Fitting a nanobody to a Burkholderiales HTH crp-type domain-containing protein

The starting design is a nanobody that rests all three CDR loops and part of its framework against the target, an HTH crp-type domain-containing protein from Burkholderiales. The structures are computed, and every verdict on binding is a prediction from a modelled interface, with nothing measured.

Target sequence: MTLTHNGLVAQLSNDDQRLLESRCKPVELGTGDILAAPHQPNGHIHFPTSASVALVVRHTDGSGLAVGLTGREGAVGLQHALGLGAGNLTLHVQRGGTAFRADGEALKRLVARRGSMLRVFAIYMWVFSQEVASMAAASQSHDIKARLANWILLSHARNGQEDLYLTHAHLADMLGVRRAGVTLAAVELKEMGLVDYQRGRIHILDMDGLRAMARRPALNNGLPQA

Starting nanobody: QVQLVESGGGVVQPGRSLRLSCAASGFNFILLFMGWYRQAPGKQRELVASIIVLLDEINYADSVKGRFTISRDNSKNTMYLQMNSLKPEDTAVYYCARRIIETGGGGLLLFYWGQGTQVTVSS

Backbone model:
């Protein structure tokens, strides 16, 4: 995988891509890796190319709720390019795979002299904030089945639209519910013919039905239609 | 699902022209970005030309300015790359790409690549 397989990087000019690449190293991320947390900042920015990273709000007792999932369409830790420090999110690798890692200070200096790069990153962060808001609204649902459907759809979009390999324990952690609740919801989605779910493998059978189950709010992120 | 299909590649002599097409099919979306990239053997994929739709900006690589023109036909949901005065160093696989917000099902930010089309410029 090359850096240009990341969709955010792909929007940069060729010059900006070369400058960014010279400040990046290819890395392999493991499933379950913690890339950053509020108490353990590392000042790194990651541009996934095949890995996916969940953004999780965690309480001091370790319980939490995922509020987003970033794959090859975006980046995590991007606030470091603006000189901002640790955020309030734990960066939890859901799918191991490839990414490019940059030092936050190096990118901060680069962005300071490359206004074109700043504009691309700023627009992405605004669009991302709207996705987080949509996830937050969906997380108010008491219907675990709907929340599971939404997480499956998001995971599928971040996984190159391939089958998913997610355990009930992992999904329970992402949704902030007990494992038994995920197990029951998964059975319901399977009985409705929306997914096939066996030994952690999830195959989507009815994309439109799953979208209807997820009940995500219609996106209006303030972007004009060209 | 959105699919991108490139066409118009081929083998041509230096100085000739080609026109690449990238047709998109699929559901409704908000278009954020359209671009043409190329990858020569052993080199990194590089941006050749792009339209950042939200910002109304068109960008070209320095090596193709004045020779290549990116354009679109919204009625056909198709993007074009007119490549004039082709040189051997333009030999590469050309990829189209789009960043979109899917408007159904809650609106997800997505990035799609085409499969690529070969352009070969040789005597």
């Amino acid at each position: 995988m090359t850096l240009t397989h990341n969709g955010l990087v792909a929007q940069l000019s060729n010059d900006d891509q070369r400058l960014l690449e010279s400040r990046c190293k290819p890395v392999e991320l493991g499933t379950g890796d913690i890339l950053a947390a509020p108490h353990q900042p590392n000042g790194h920015i990651h541009f996934p190319t095949s890995a996916s990273v969940a953004l999780v709000v965690r309480h001091t007792d370790g319980s939490g709720l995922a509020v987003g999932l970033t794959g090859r369409e975006g980046a995590v830790g991007l606030q470091h390019a603006l000189g901002l420090g640790a955020g309030n999110l734990t960066l939890h690798v859901q799918r191991g795979g490839t990414a490019f890692r940059a030092d936050g200070e190096a990118l901060k200096r680069l962005v300071a002299r490359r206004g074109s790069m700043l504009r691309v990153f700023a627009i992405y962060m605004w669009v991302f904030s709207q996705e987080v808001a949509s996830m937050a609204a969906a997380s108010q649902s008491h219907d675990i089945k709907a929340r599971l459907a939404n997480w499956i759809l998001l995971s599928h979009a971040r996984n190159g639209q391939e089958d998913l390999y997610l355990t009930h324990a992992h999904l329970a952690d992402m949704l902030g519910v007990r494992r038994a609740g995920v197990t029951l919801a998964a059975v319901e989605l399977k009985e409705m013919g929306l997914v096939d779910y066996q030994r952690g493998r999830i195959h989507i059978l009815d994309m439109d039905g799953l979208r209807a189950m997820a009940r995500r709010p219609a996106l209006n992120n303030g972007l004009p239609q060209a | 699902q959105v699919q991108l299909v490139e066409s118009g590649g081929g083998v041509v002599q230096p100085g000739r022209s080609l026109r690449l097409s990238c047709a998109a099919s699929g559901f409704n979306f908000i278009l954020l970005f359209m671009g043409w990239y190329r990858q020569a053997p052993g080199k990194q994929r590089e941006l050749v030309a792009s339209i950042i739709v939200l910002l109304d900006e068109i960008n070209y690589a320095d090596s193709v300015k004045g020779r290549f023109t990116i354009s679109r036909d919204n009625s056909k949901n198709t993007m074009y790359l007119q490549m004039n005065s082709l040189k051997p160093e333009d030999t590469a696989v050309y990829y189209c790409a789009r960043r979109i917000i899917e408007t159904g099902g809650g609106g997800l930010l997505l990035f799609y690549w085409g499969q690529g089309t070969q352009v070969t410029v040789s005597s």

Residues are numbered sequentially along each chain, without an antibody numbering scheme. In CDR1, Phe33 lies against the target's helical Ala10 and Gln11. In CDR2, Leu54 and Leu55 meet target Ile123, while Glu57 forms a salt bridge with target Arg119. CDR3 spreads widest, placing Arg99 at target Gln11, Phe111 at target Gly7 and Glu73, and Leu109 at target Tyr124 and Val127. Each variant is made from, and compared with, the best design so far, called the template.

What does R99Y do in CDR3? It is predicted to stabilize the complex. The arginine's hydrogen bond to target Gln11 goes, but tyrosine still leans on that residue, keeps the bond to the target's Glu73 backbone, and adds packing against Gly7 and Glu73. A broad ring probably fills this spot better than a flexible chain, although binder Leu55 loses its contacts. The edit enters the template.

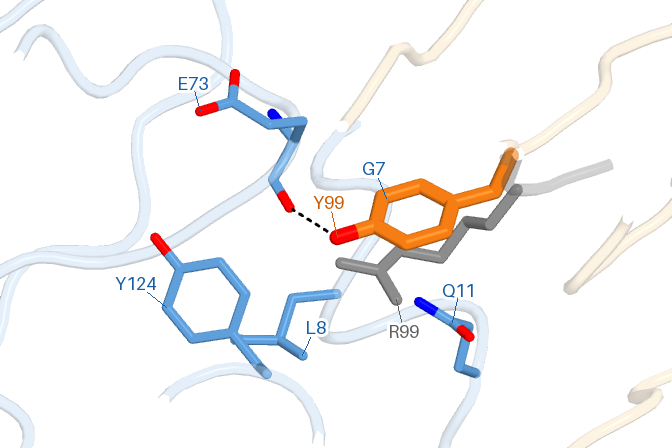
R99Y, with the old side chain in gray, the new one in orange, and target Gly7, Leu8, Gln11, Glu73 and Tyr124 in blue. Dashes in these pictures mark polar contacts in a single prediction; the text counts only contacts that most of the models share.

How does a tyrosine fare farther along CDR3, in L109Y? The variant ranks worse. Leucine sits against target Tyr124 and Val127, with its backbone hydrogen-bonded to Glu131 and Arg158. Tyrosine trades Tyr124 for packing on Glu131 and loses the bond to that glutamate, suggesting that the larger ring seats the loop less well.

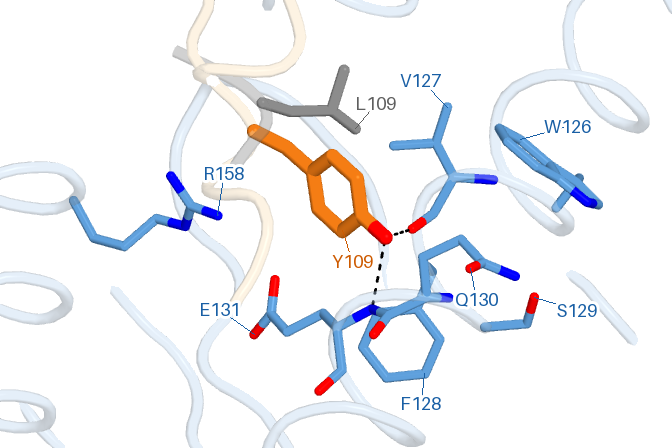
L109Y among target residues including Val127, Glu131 and Arg158.

What happens when F111Q puts an amide in place of a CDR3 ring? The design ranks far worse. Phe111 covers target Gly7, Arg72 and Glu73 and bonds to Arg72 through its backbone. Glutamine only grazes this patch, and the nanobody shifts on the target. The ring appears to be an anchor that new contacts elsewhere cannot replace.

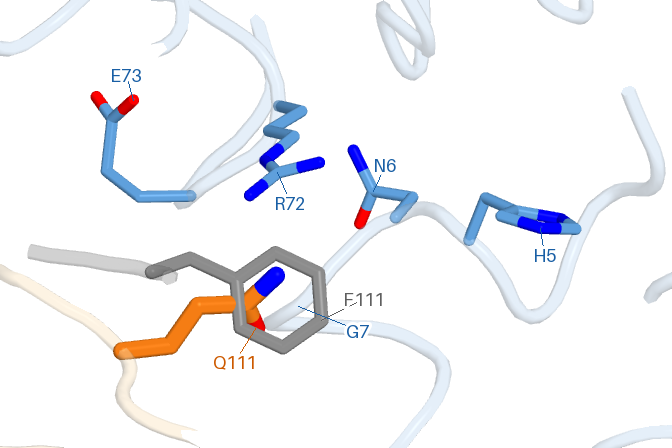
F111Q beside target His5, Asn6, Gly7, Arg72 and Glu73.

How does CDR1 take a polar ring, F33H? This edit is predicted to destabilize the complex. Histidine keeps phenylalanine's contacts with target Ala10 and Gln11 and adds a hydrogen bond to the Ala10 backbone. The contacts alone do not explain the drop; stripping water from a polar ring may cost more than the bond returns.

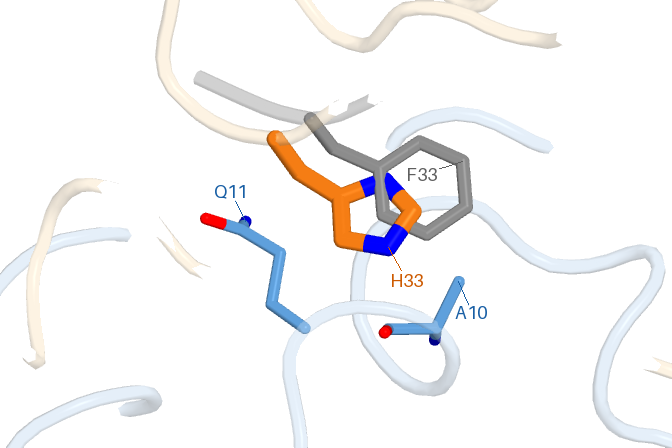
F33H with target Ala10 and Gln11.

What comes of N59F in CDR2? The ranking is about the same. Asparagine and phenylalanine both rest against target Asn14, and the larger ring finds no further partner. The template keeps Asn59.

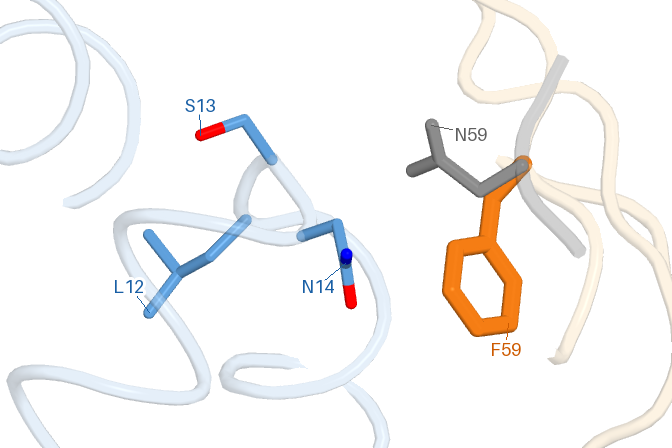
N59F near target Leu12, Ser13 and Asn14.

Does shortening a CDR3 side chain with L110V matter? The variant ranks about level with the template, which stays as it is. Leucine merely brushes target Ala157 and Arg158, and valine is just as loosely placed by Ala157 and Gln161. Neither side chain seems to bear much of the interface.

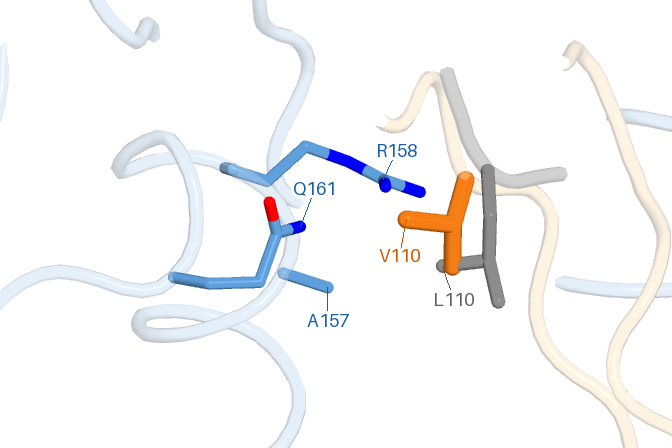
L110V near target Ala157, Arg158 and Gln161.

What if F33L swaps the CDR1 ring for an aliphatic group? The result ranks worse. Leucine still reaches target Gln11 but loses Ala10, so hydrophobic character alone seems insufficient without the breadth of the phenyl ring.

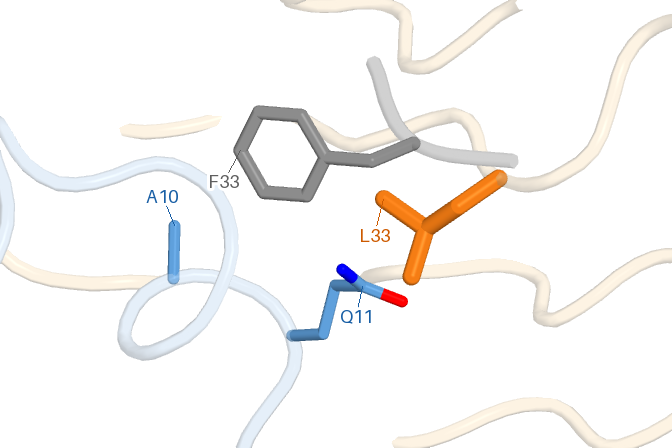
F33L beside target Ala10 and Gln11.

And a small polar residue there, F33S? It is predicted to destabilize the complex greatly. Serine hydrogen-bonds to target Gln11 but gives up the packing on both Ala10 and Gln11, probably leaving this part of the helix poorly covered.

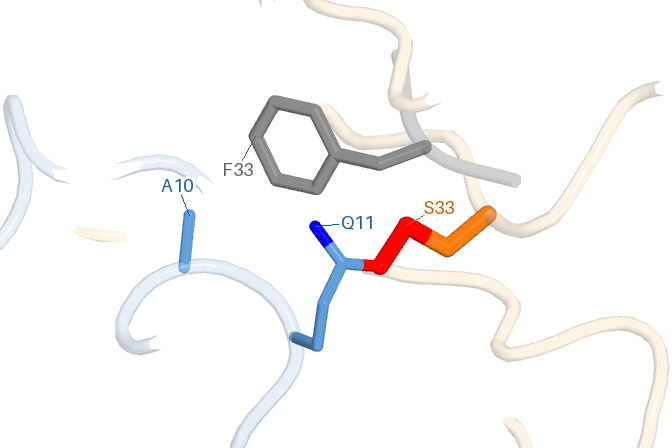
F33S facing target Ala10 and Gln11.

How does a flexible hydrophobic chain compare with the CDR3 ring in F111M? Methionine ranks worse. It holds on to target Gly7, but the packing on Arg72 and Glu73 and the backbone bond to Arg72 disappear. The setback is smaller than with glutamine, consistent with a site that prefers a nonpolar group, ideally a flat one.

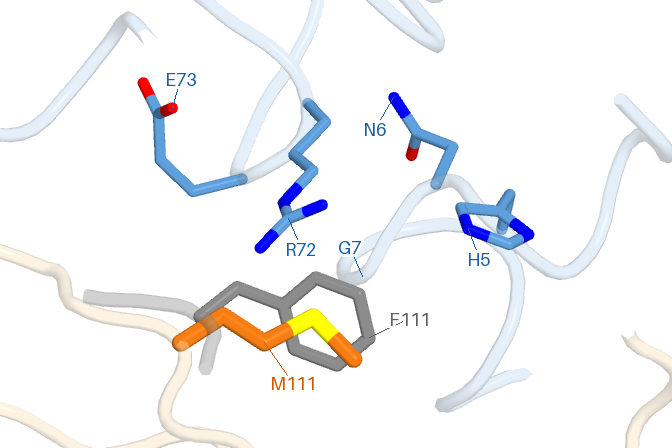
F111M with target His5, Asn6, Gly7, Arg72 and Glu73.

Where does Y99N land? It ranks worse than the template. Asparagine hydrogen-bonds to target Gln11, as the starting arginine does, but lacks tyrosine's packing on Gly7, Gln11 and Glu73 and its bond to the Glu73 backbone. Filling this space apparently matters more than bonding to Gln11.

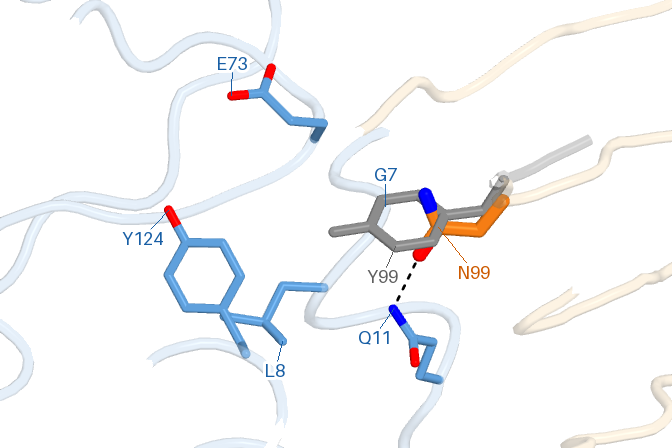
Y99N among target Gly7, Leu8, Gln11, Glu73 and Tyr124.

What does a negative charge do in CDR3, with L109E? The prediction is a less stable complex. Glutamate leaves the leucine's place on target Tyr124 and Val127 for Ala157, and the backbone bonds to Glu131 and Arg158 are lost. The nanobody moves, and its Tyr99 and Phe111 also shed interactions. A carboxylate is probably a poor match for this nonpolar patch.

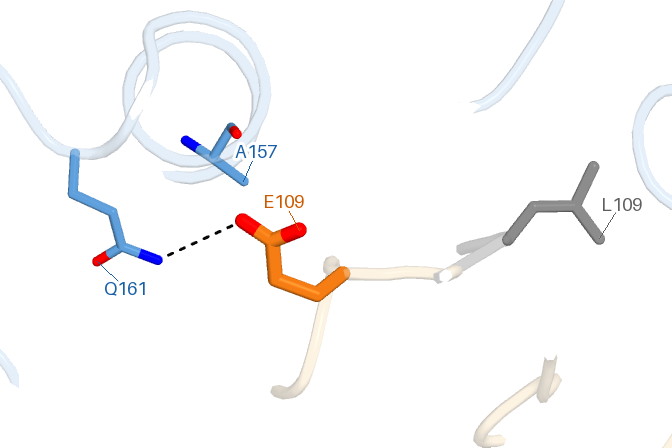
L109E near target Ala157 and Gln161, with the old binder overlaid on the new pose.

What follows from trimming CDR2 with L54V? The variant ranks better and becomes the template. Valine touches target Ile123 just as leucine does, but its neighbours change: binder Leu55 regains target Arg119 and Ile123, and binder Glu57 regains its salt bridge to Arg119. The shorter side chain may let the loop settle more comfortably, though binder Tyr37 loses touch with target Thr4.

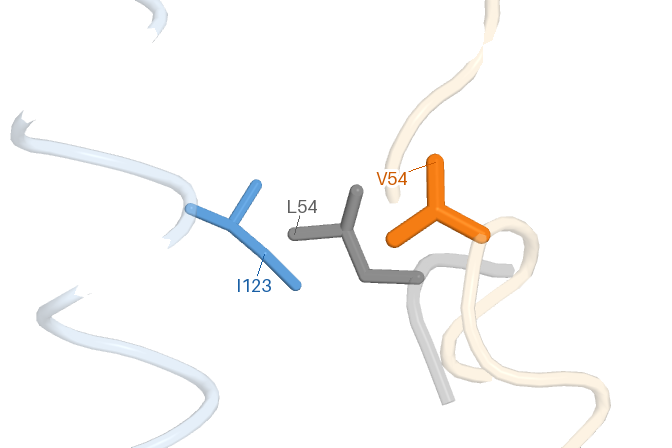
L54V at target Ile123, with the old binder overlaid on the new pose.

How does a polar residue fare nearby, in I52N? It is predicted to stabilize the complex. Isoleucine hardly reaches target Val120, whereas asparagine hydrogen-bonds to the target's Gln11 backbone. The nanobody repositions, and its framework exchanges hydrogen bonds with target Ala10 and Asn14 for others with Thr4 and His5. The benefit may come from the new amide, the new seating or both. The edit is carried forward.

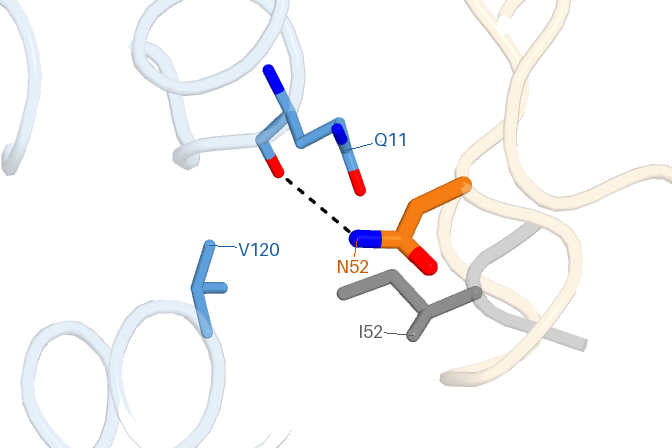
I52N with target Gln11 and Val120.

On this template, what is the effect of F33Q in CDR1? The variant ranks far worse. Glutamine hydrogen-bonds to the backbone of target Ala10 and Gln11 and stays against Gln11, but loses the ring's packing on Ala10. As with histidine and serine, added hydrogen bonds seem a poor exchange for a nonpolar ring.

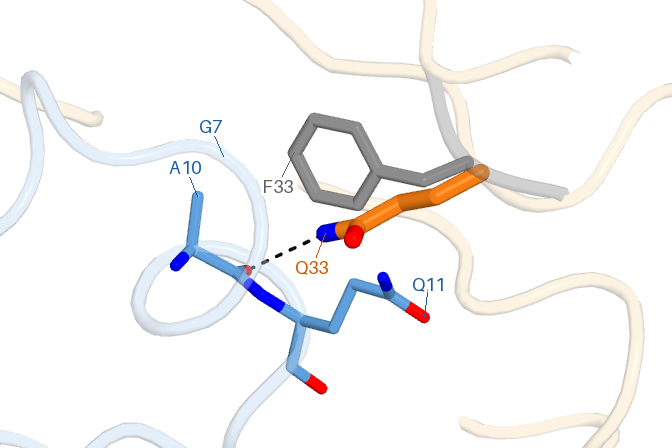
F33Q beside target Gly7, Ala10 and Gln11.

What happens when E102S removes a charge from CDR3? A large destabilization is predicted. Glutamate only skims target Arg211, serine has no lasting contact, and binder Leu47 comes away from target Ala10. These small changes do not account for so large a drop, although longer-range attraction between the glutamate and Arg211 may contribute.

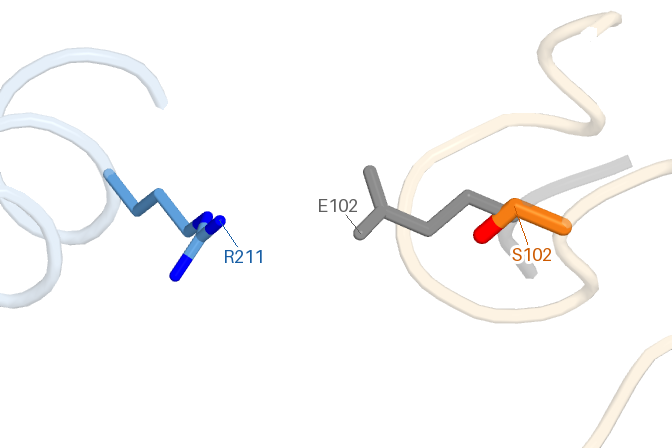
E102S near target Arg211.

The best design of the series carries I52N+L54V+R99Y. It ranks far better than the start, and its interface is modelled with confidence.

Final nanobody: QVQLVESGGGVVQPGRSLRLSCAASGFNFILLFMGWYRQAPGKQRELVASINVVLDEINYADSVKGRFTISRDNSKNTMYLQMNSLKPEDTAVYYCARYIIETGGGGLLLFYWGQGTQVTVSS

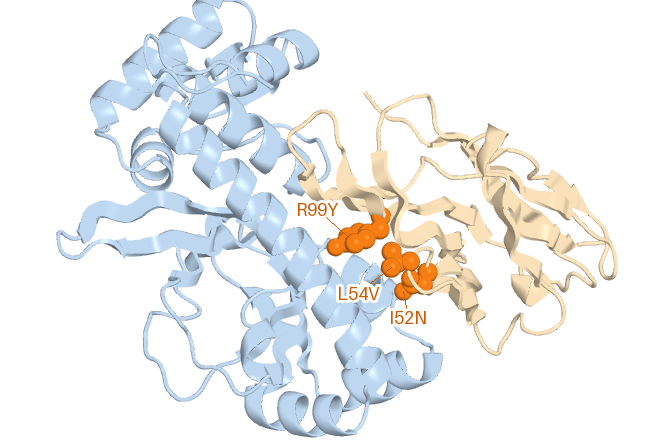
The whole final complex, with the target pale blue, the binder pale orange and the side chains that differ from the start as orange spheres.

Against this target, the predictions favor aromatic cover over Gly7, Ala10, Gln11 and the loop bearing Arg72 and Glu73. The binder supplies it with Phe33, Tyr99 and Phe111, each ranking above every alternative tried at its position. They also favor leucine at binder position 109, against target Tyr124 and Val127. In CDR2, they prefer a compact valine at 54 and an asparagine at 52 that can bond to the target backbone. Binder Glu102 is preferred to serine despite its sparse contact, while positions 59 and 110 tolerate the swaps tried.

The predictions argue against trading the binder's rings for aliphatic or more polar side chains, even when a hydrogen bond is gained, and against a bulky ring or a negative charge at its position 109. A new polar group looks most useful where, as at binder position 52, it finds a partner without displacing good packing.